Researcher: How does an antibody grip a site made mostly of loops, where acidic and basic side chains mix with glycines and leucines? The target is a bacterial ribonuclease P protein component: MRLNNPQDFKRCFQNGKRVKNRAFVLHFVENGGLPARFGVNIAKSKIKKAVERNKIKRVAREAFRRKHLEGLDIVLILRNEKNFNQSECSILINEVFDSLKKNELLTNKNN

The starting Fv is: VH: EVQLVESGGGLIQPGGSLRLSCVVSGFTVSEYLLSWIRQAPGKGLEWVSVIGNEGRTKYADSVKGRFTISRDSSQNTLYLQMNSLRAEDTAVYYCARGARSFFAWGQGTLVTVSS VL: DIQMTQSPSPLSASVGDRVTITCQASQDISTNLNWYQQKPGKAPKLLIHDTTNLEAGVPSRFSGSGSGTDFTFTISSLQPEDIATYYCQQNYEAPLTFGGGTKVEIK

The predicted pose of the binder on its target:
Amino acid sequence: MRLNNPQDFKRCFQNGKRVKNRAFVLHFVENGGLPARFGVNIAKSKIKKAVERNKIKRVAREAFRRKHLEGLDIVLILRNEKNFNQSECSILINEVFDSLKKNELLTNKNN
Amino acid sequence: EVQLVESGGGLIQPGGSLRLSCVVSGFTVSEYLLSWIRQAPGKGLEWVSVIGNEGRTKYADSVKGRFTISRDSSQNTLYLQMNSLRAEDTAVYYCARGARSFFAWGQGTLVTVSS
Amino acid sequence: DIQMTQSPSPLSASVGDRVTITCQASQDISTNLNWYQQKPGKAPKLLIHDTTNLEAGVPSRFSGSGSGTDFTFTISSLQPEDIATYYCQQNYEAPLTFGGGTKVEIK
């Protein structure tokens, strides 16, 4: 599910927590018990070509879909383009999502 | 308007079983993370259990193996099946929306476990 | 398990007073702390999420601060309708645990 409005992005940035790796940051905040929602913002100052930004966004949305996260609004930000090449994009995005799942209360198995 | 309404509380002997219901309105029971929290008379709050929107569950150690959280989307109802009840399970039981934070609460239903 | 210790309990104050409640966690929980209000005979109500974030409709006289192990909940000017028991709650890890509560009374 996608984040749909600027106020939801702002809430993630202002009120949320962060996990990160060398290339990406995930900002995340509780959303009142809804299914997880995901937004991605790749700054033009970080990657000039729109087609390259859109490739990263598609990889990010696919990775999000596969993680089955719950109860969080999540925003992915590219922090440092110099610390990755685009062939590593999927690995680094999945890595940062895996770091997020360690922080989720309902991780991986029923008790 | 979001509403959660608990029912099914009552007086039961130790070792007995009870099923609590929480009928929700204003949202779909399978759409949200839902929890049970209890409060012994005159005491503080204790987290009991949570169910996620994909059906994953977690329980407090004090109830694990005895209590089962579940839901029925056709009736828009959350359940807590309580087995092998003990005197220390005596409490008002609340259902609530959320897993880490509890954003909306029902009014509670009293369970008394006494000989 | 993370133990949450609240003080004072109970607390008596006059209308208009600044009321301060503290909550101490047995380990570092970063900002993973909520505050609830429970009026007599009613369910708890979430007032403050993640240490400082006021929930919608909560009056601005309520505030929260802190991080790590030490947290503070403040009512800047106590009103008669603020008579309640206040609970802190950590959501850093399961099992989720609550403080013992602080009953606020009007003198």

Modeller: It has to suit the charges, cover the greasy patches and find partners for exposed backbone. All structures and outcomes here are computed, and none has been checked by experiment. Numbering is sequential along each chain. Binder residues carry VH or VL, and residues without a chain label belong to the target.

Researcher: The first round is VL N53T, where the asparagine rests against N15. What happens?

Modeller: The swap is predicted to be harmful, and no reliable binding mode emerges. The shorter, branched threonine may meet N15 less well than an amide does.

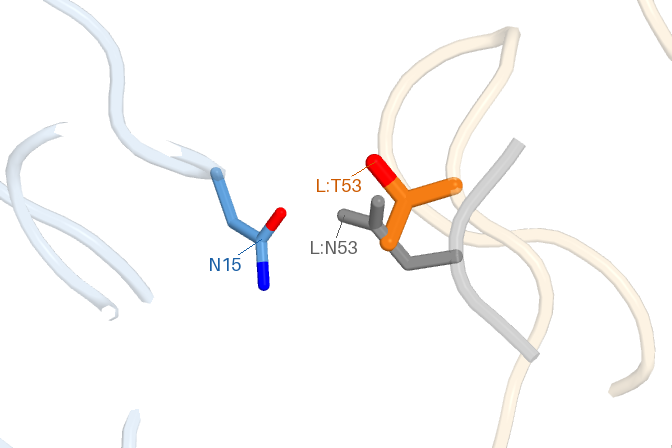
VL N53T beside N15, with the old side chain gray, the new one orange and target residues blue. In every panel, a dashed line is a polar contact in that particular model; only those that persist from model to model count as bonds in the text.

Researcher: What about VH G52T? The glycine grazes E70 and L106.

Modeller: It comes out behind in the prediction, with the placement uncertain. There may be little room for a side chain here.

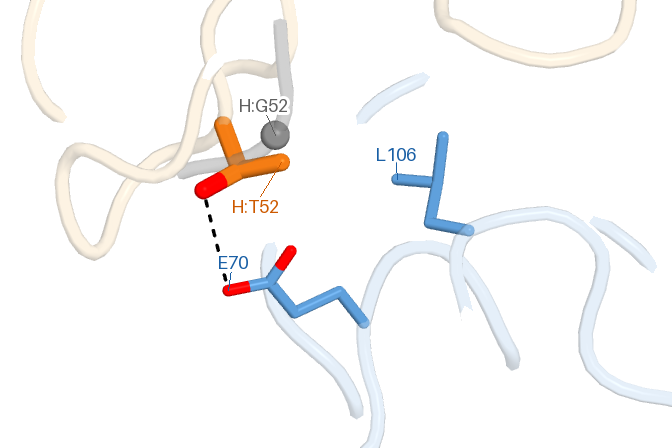
VH G52T with target E70 and L106.

Researcher: Next, VH Y32N comes with VL N91Y. The tyrosine lies against G32, G33 and L34, and the asparagine hydrogen-bonds to E30.

Modeller: Predicted affinity increases, making this the template, the design that further swaps build on. VH N32 only brushes G33 and L34, and VL Y91 brushes K17, E30 and L105. Meanwhile VH R97 settles against G32, and VL H49 against E30. Removing the VH ring may let its neighbours approach, but neither swap can be credited alone.

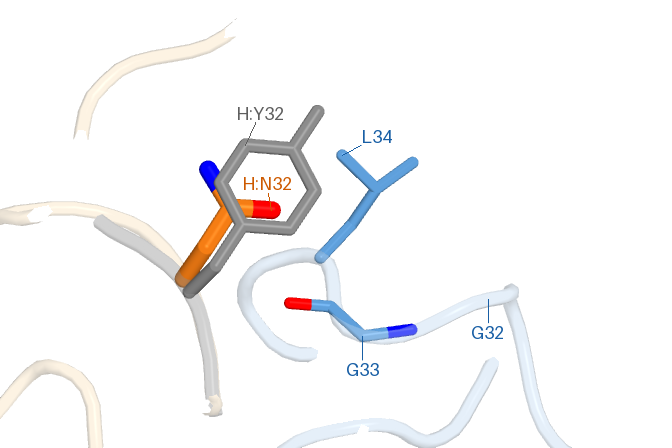
VH Y32N with target G32, G33 and L34.

Researcher: And VH N53Y with VH K58G? The asparagine touches E70, with a backbone hydrogen bond between them, and the lysine leans on L106.

Modeller: The pair is expected to hurt badly and leaves no trustworthy pose. A ring could crowd E70, or glycine could loosen CDR-H2.

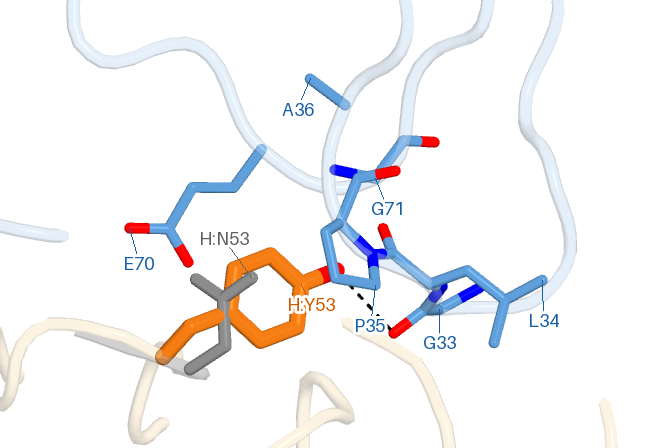
VH N53Y with target G33, L34, P35, A36, E70 and G71.

Researcher: In the template, VH R56 lies along T107 and N108. How does VH R56Y fare?

Modeller: It comes out ahead in the prediction and is carried forward. The tyrosine meets L106, as VH L33 now does. VH K58 gains contact with N111, and VH E54 a backbone hydrogen bond to E70. An uncharged ring probably suits the leucine in the target's tail better than arginine does.

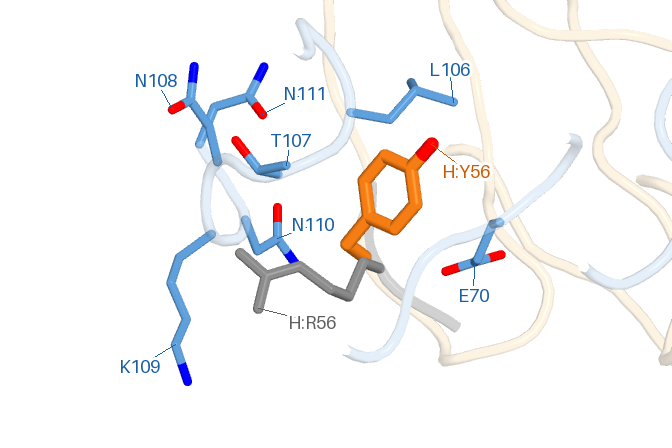
VH R56Y with target E70 and L106 through N111.

Researcher: VL T31 makes only glancing contact with K17. What does VL T31Q do?

Modeller: Predicted affinity decreases sharply, and the complex has no dependable arrangement. So faint a contact doesn't explain the drop.

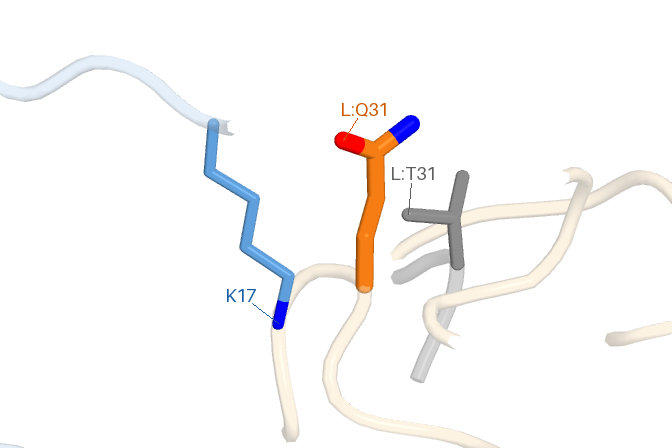
VL T31Q with target K17.

Researcher: Suppose VL T31N, at that same spot by K17, accompanies VH G98S, whose glycine skims G33.

Modeller: Together they are predicted to be very harmful, with the docking unresolved. Serine might crowd the target's backbone or reshape CDR-H3, though the VL swap could equally be responsible.

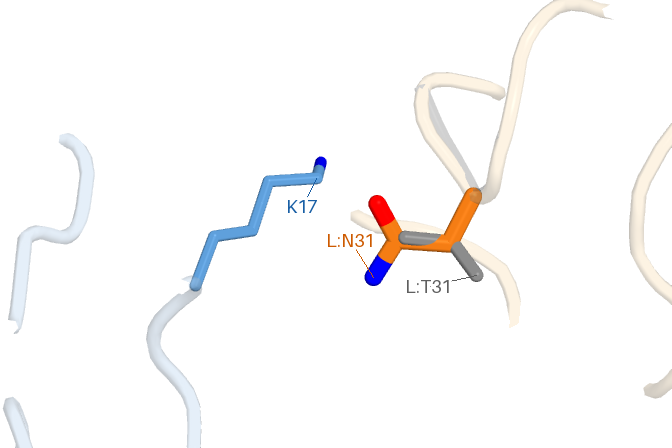
VL T31N near target K17, laid onto the earlier design's pose.

Researcher: How about VH K58D with VH Y59Q? The lysine now contacts N108 and N111, and the tyrosine just reaches N111.

Modeller: This round is expected to hurt. Neither new residue keeps a lasting hold on the target. VH E31 also loses P35, and VH E54 loses its packing and backbone bond with E70. Shorter side chains may fail to reach the tail, shifting the wider interface.

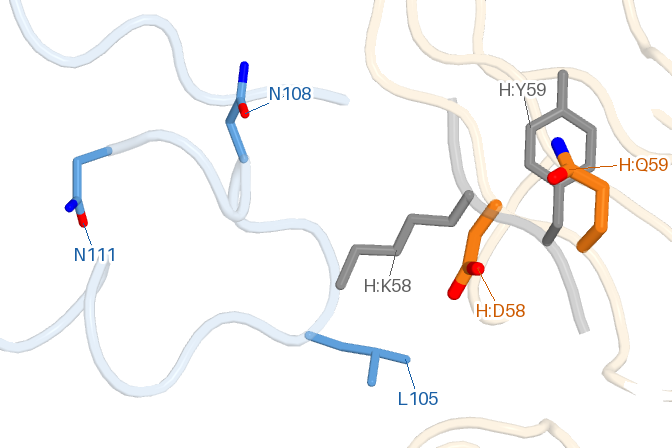
VH K58D and VH Y59Q with target L105, N108 and N111.

Researcher: VH L33 bonds backbone to backbone with G33 and nestles against G33, E70 and L106. What of VH L33I?

Modeller: It falls far behind in the prediction, without a credible pose. Isoleucine is just as greasy, but branches nearer the backbone, which may disturb that close pairing.

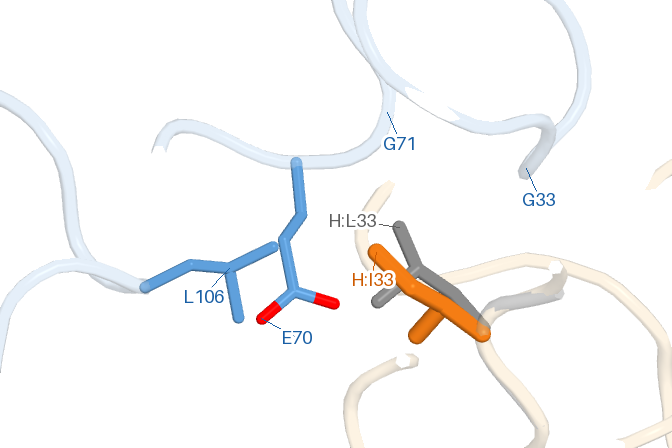
VH L33I with target G33, E70, G71 and L106, laid onto the earlier design's pose.

Researcher: Then VH F103N with VL E93I? The ring covers E30 and G32, while the glutamate hardly meets L105.

Modeller: Predicted affinity decreases steeply, and the model cannot place the binder with confidence. Losing the ring's broad surface is a plausible cause, although the VL swap may contribute.

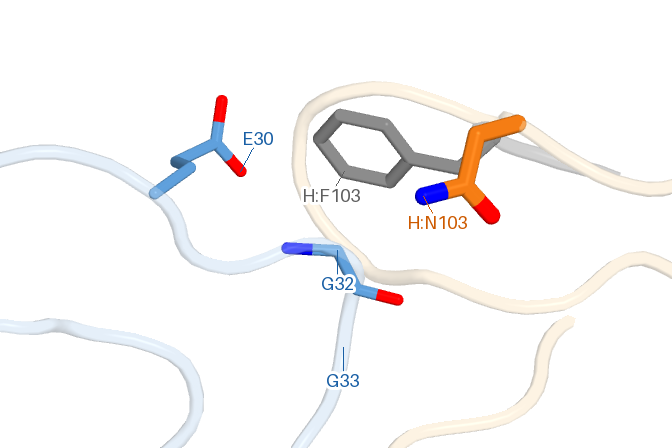
VH F103N with target E30, G32 and G33, laid onto the earlier design's pose.

Researcher: Take VH K58V with VH S101T. The lysine lies against N108 and N111, and the serine makes both side-chain and backbone hydrogen bonds with E30.

Modeller: The combination is predicted to be severely harmful, and no clear pose results. Threonine keeps the hydroxyl, but its methyl may crowd E30, while valine lacks lysine's reach.

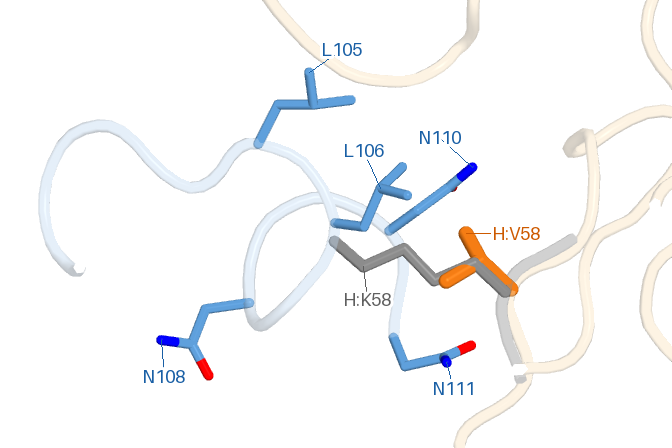
VH K58V with target L105, L106, N108, N110 and N111.

Researcher: What about VH E54P with VH T57I? The glutamate touches H68 and E70, with a backbone bond to E70 despite their like charges. The threonine pairs its backbone with that of N111.

Modeller: They are expected to hurt greatly, leaving the binding mode in doubt. Proline removes a backbone hydrogen-bond donor and could bend CDR-H2, but its effect isn't separated from isoleucine's.

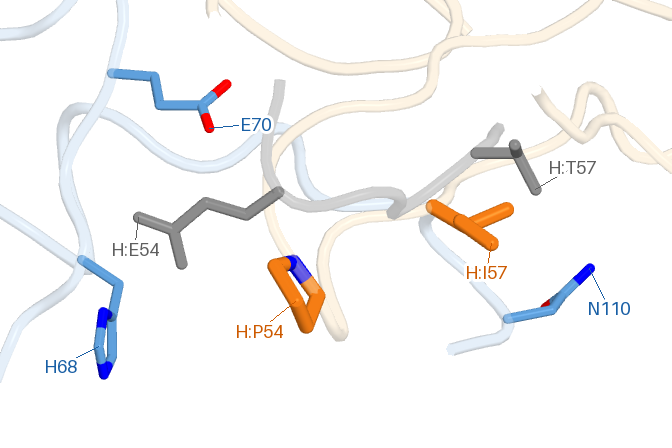
VH E54P and VH T57I with target H68, E70 and N110.

Researcher: And VH S101D alone, replacing the serine bonded to E30?

Modeller: That comes out far behind in the prediction, with no settled complex. It likely trades a hydrogen-bond donor for a negative charge that repels E30.

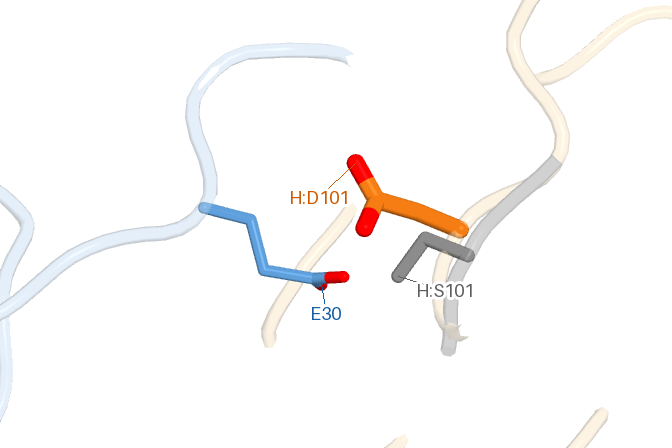
VH S101D with target E30, laid onto the earlier design's pose.

Researcher: Now VH L33N with VL T31D. The leucine sits against G33, E70 and L106, and the threonine lightly touches K17.

Modeller: Predicted affinity decreases heavily, and the pose is unreliable. Aspartate could in principle attract K17, but the pair shows no benefit. Asparagine probably cannot replace leucine's nonpolar fit, though either swap could be at fault.

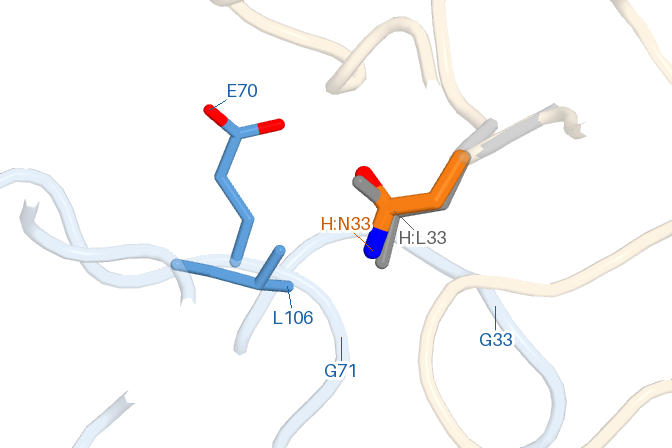
VH L33N with target G33, E70, G71 and L106, laid onto the earlier design's pose.

Researcher: VH N32 brushes G33 and L34. What does VH N32T do?

Modeller: It is predicted to be helpful and becomes the template. Threonine makes the same light contacts. VH R97 gains packing against L34, while VH E54 gives up its packing and backbone bond with E70. The benefit may be indirect, through the seating of neighbouring residues.

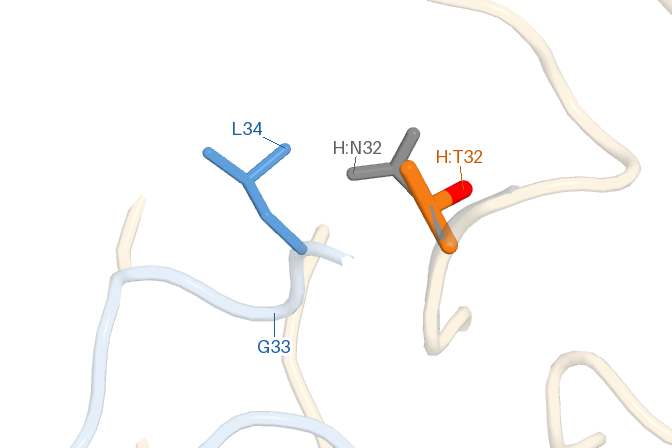
VH N32T with target G33 and L34.

Researcher: Which design is best overall?

Modeller: That template, which carries VH Y32T, VH R56Y and VL N91Y. It comes out far ahead of the start in the prediction, with a moderately confident interface: VH: EVQLVESGGGLIQPGGSLRLSCVVSGFTVSETLLSWIRQAPGKGLEWVSVIGNEGYTKYADSVKGRFTISRDSSQNTLYLQMNSLRAEDTAVYYCARGARSFFAWGQGTLVTVSS VL: DIQMTQSPSPLSASVGDRVTITCQASQDISTNLNWYQQKPGKAPKLLIHDTTNLEAGVPSRFSGSGSGTDFTFTISSLQPEDIATYYCQQYYEAPLTFGGGTKVEIK

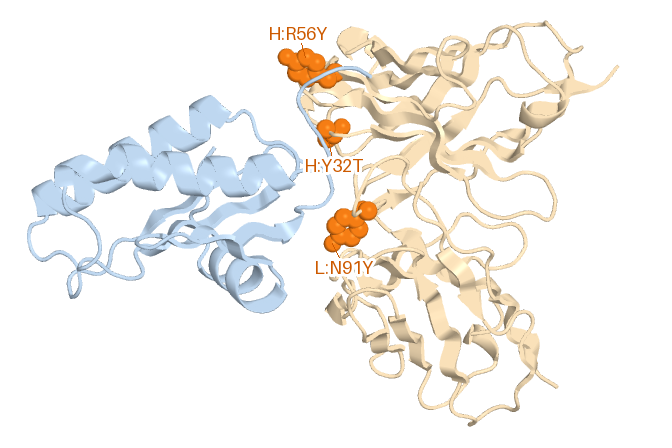
The final complex, with the target pale blue, the binder pale orange and side chains that differ from the start as orange spheres.

Researcher: So what does this target want from a binder?

Modeller: The predictions favor surrounding E30 with hydrogen-bond donors and positive charge: VH S101, VL H49 and VH R100, which also forms a salt bridge with E104. K17 takes an acid at VL D50 and an amide at VL N32, and N15 takes an amide at VL N53.

Along G32 to L34, they favor leucine at VH 33 with its backbone pairing, a compact threonine at VH 32, and cover from VH R97 and VH F103. VH N53 and VH E54 meet E70 and H68. The tail suits tyrosine at VH 56, which ends up against N108 and K109, along with a long VH K58 and backbone bonds from VH T57 and VH Y59.

They argue against an acid facing E30, branched replacements at VH 33, VH 52 or VL 53, and glutamine at VL 31. Caution about VH 53, 54, 57, 58, 59, 98 and 103 rests only on paired swaps.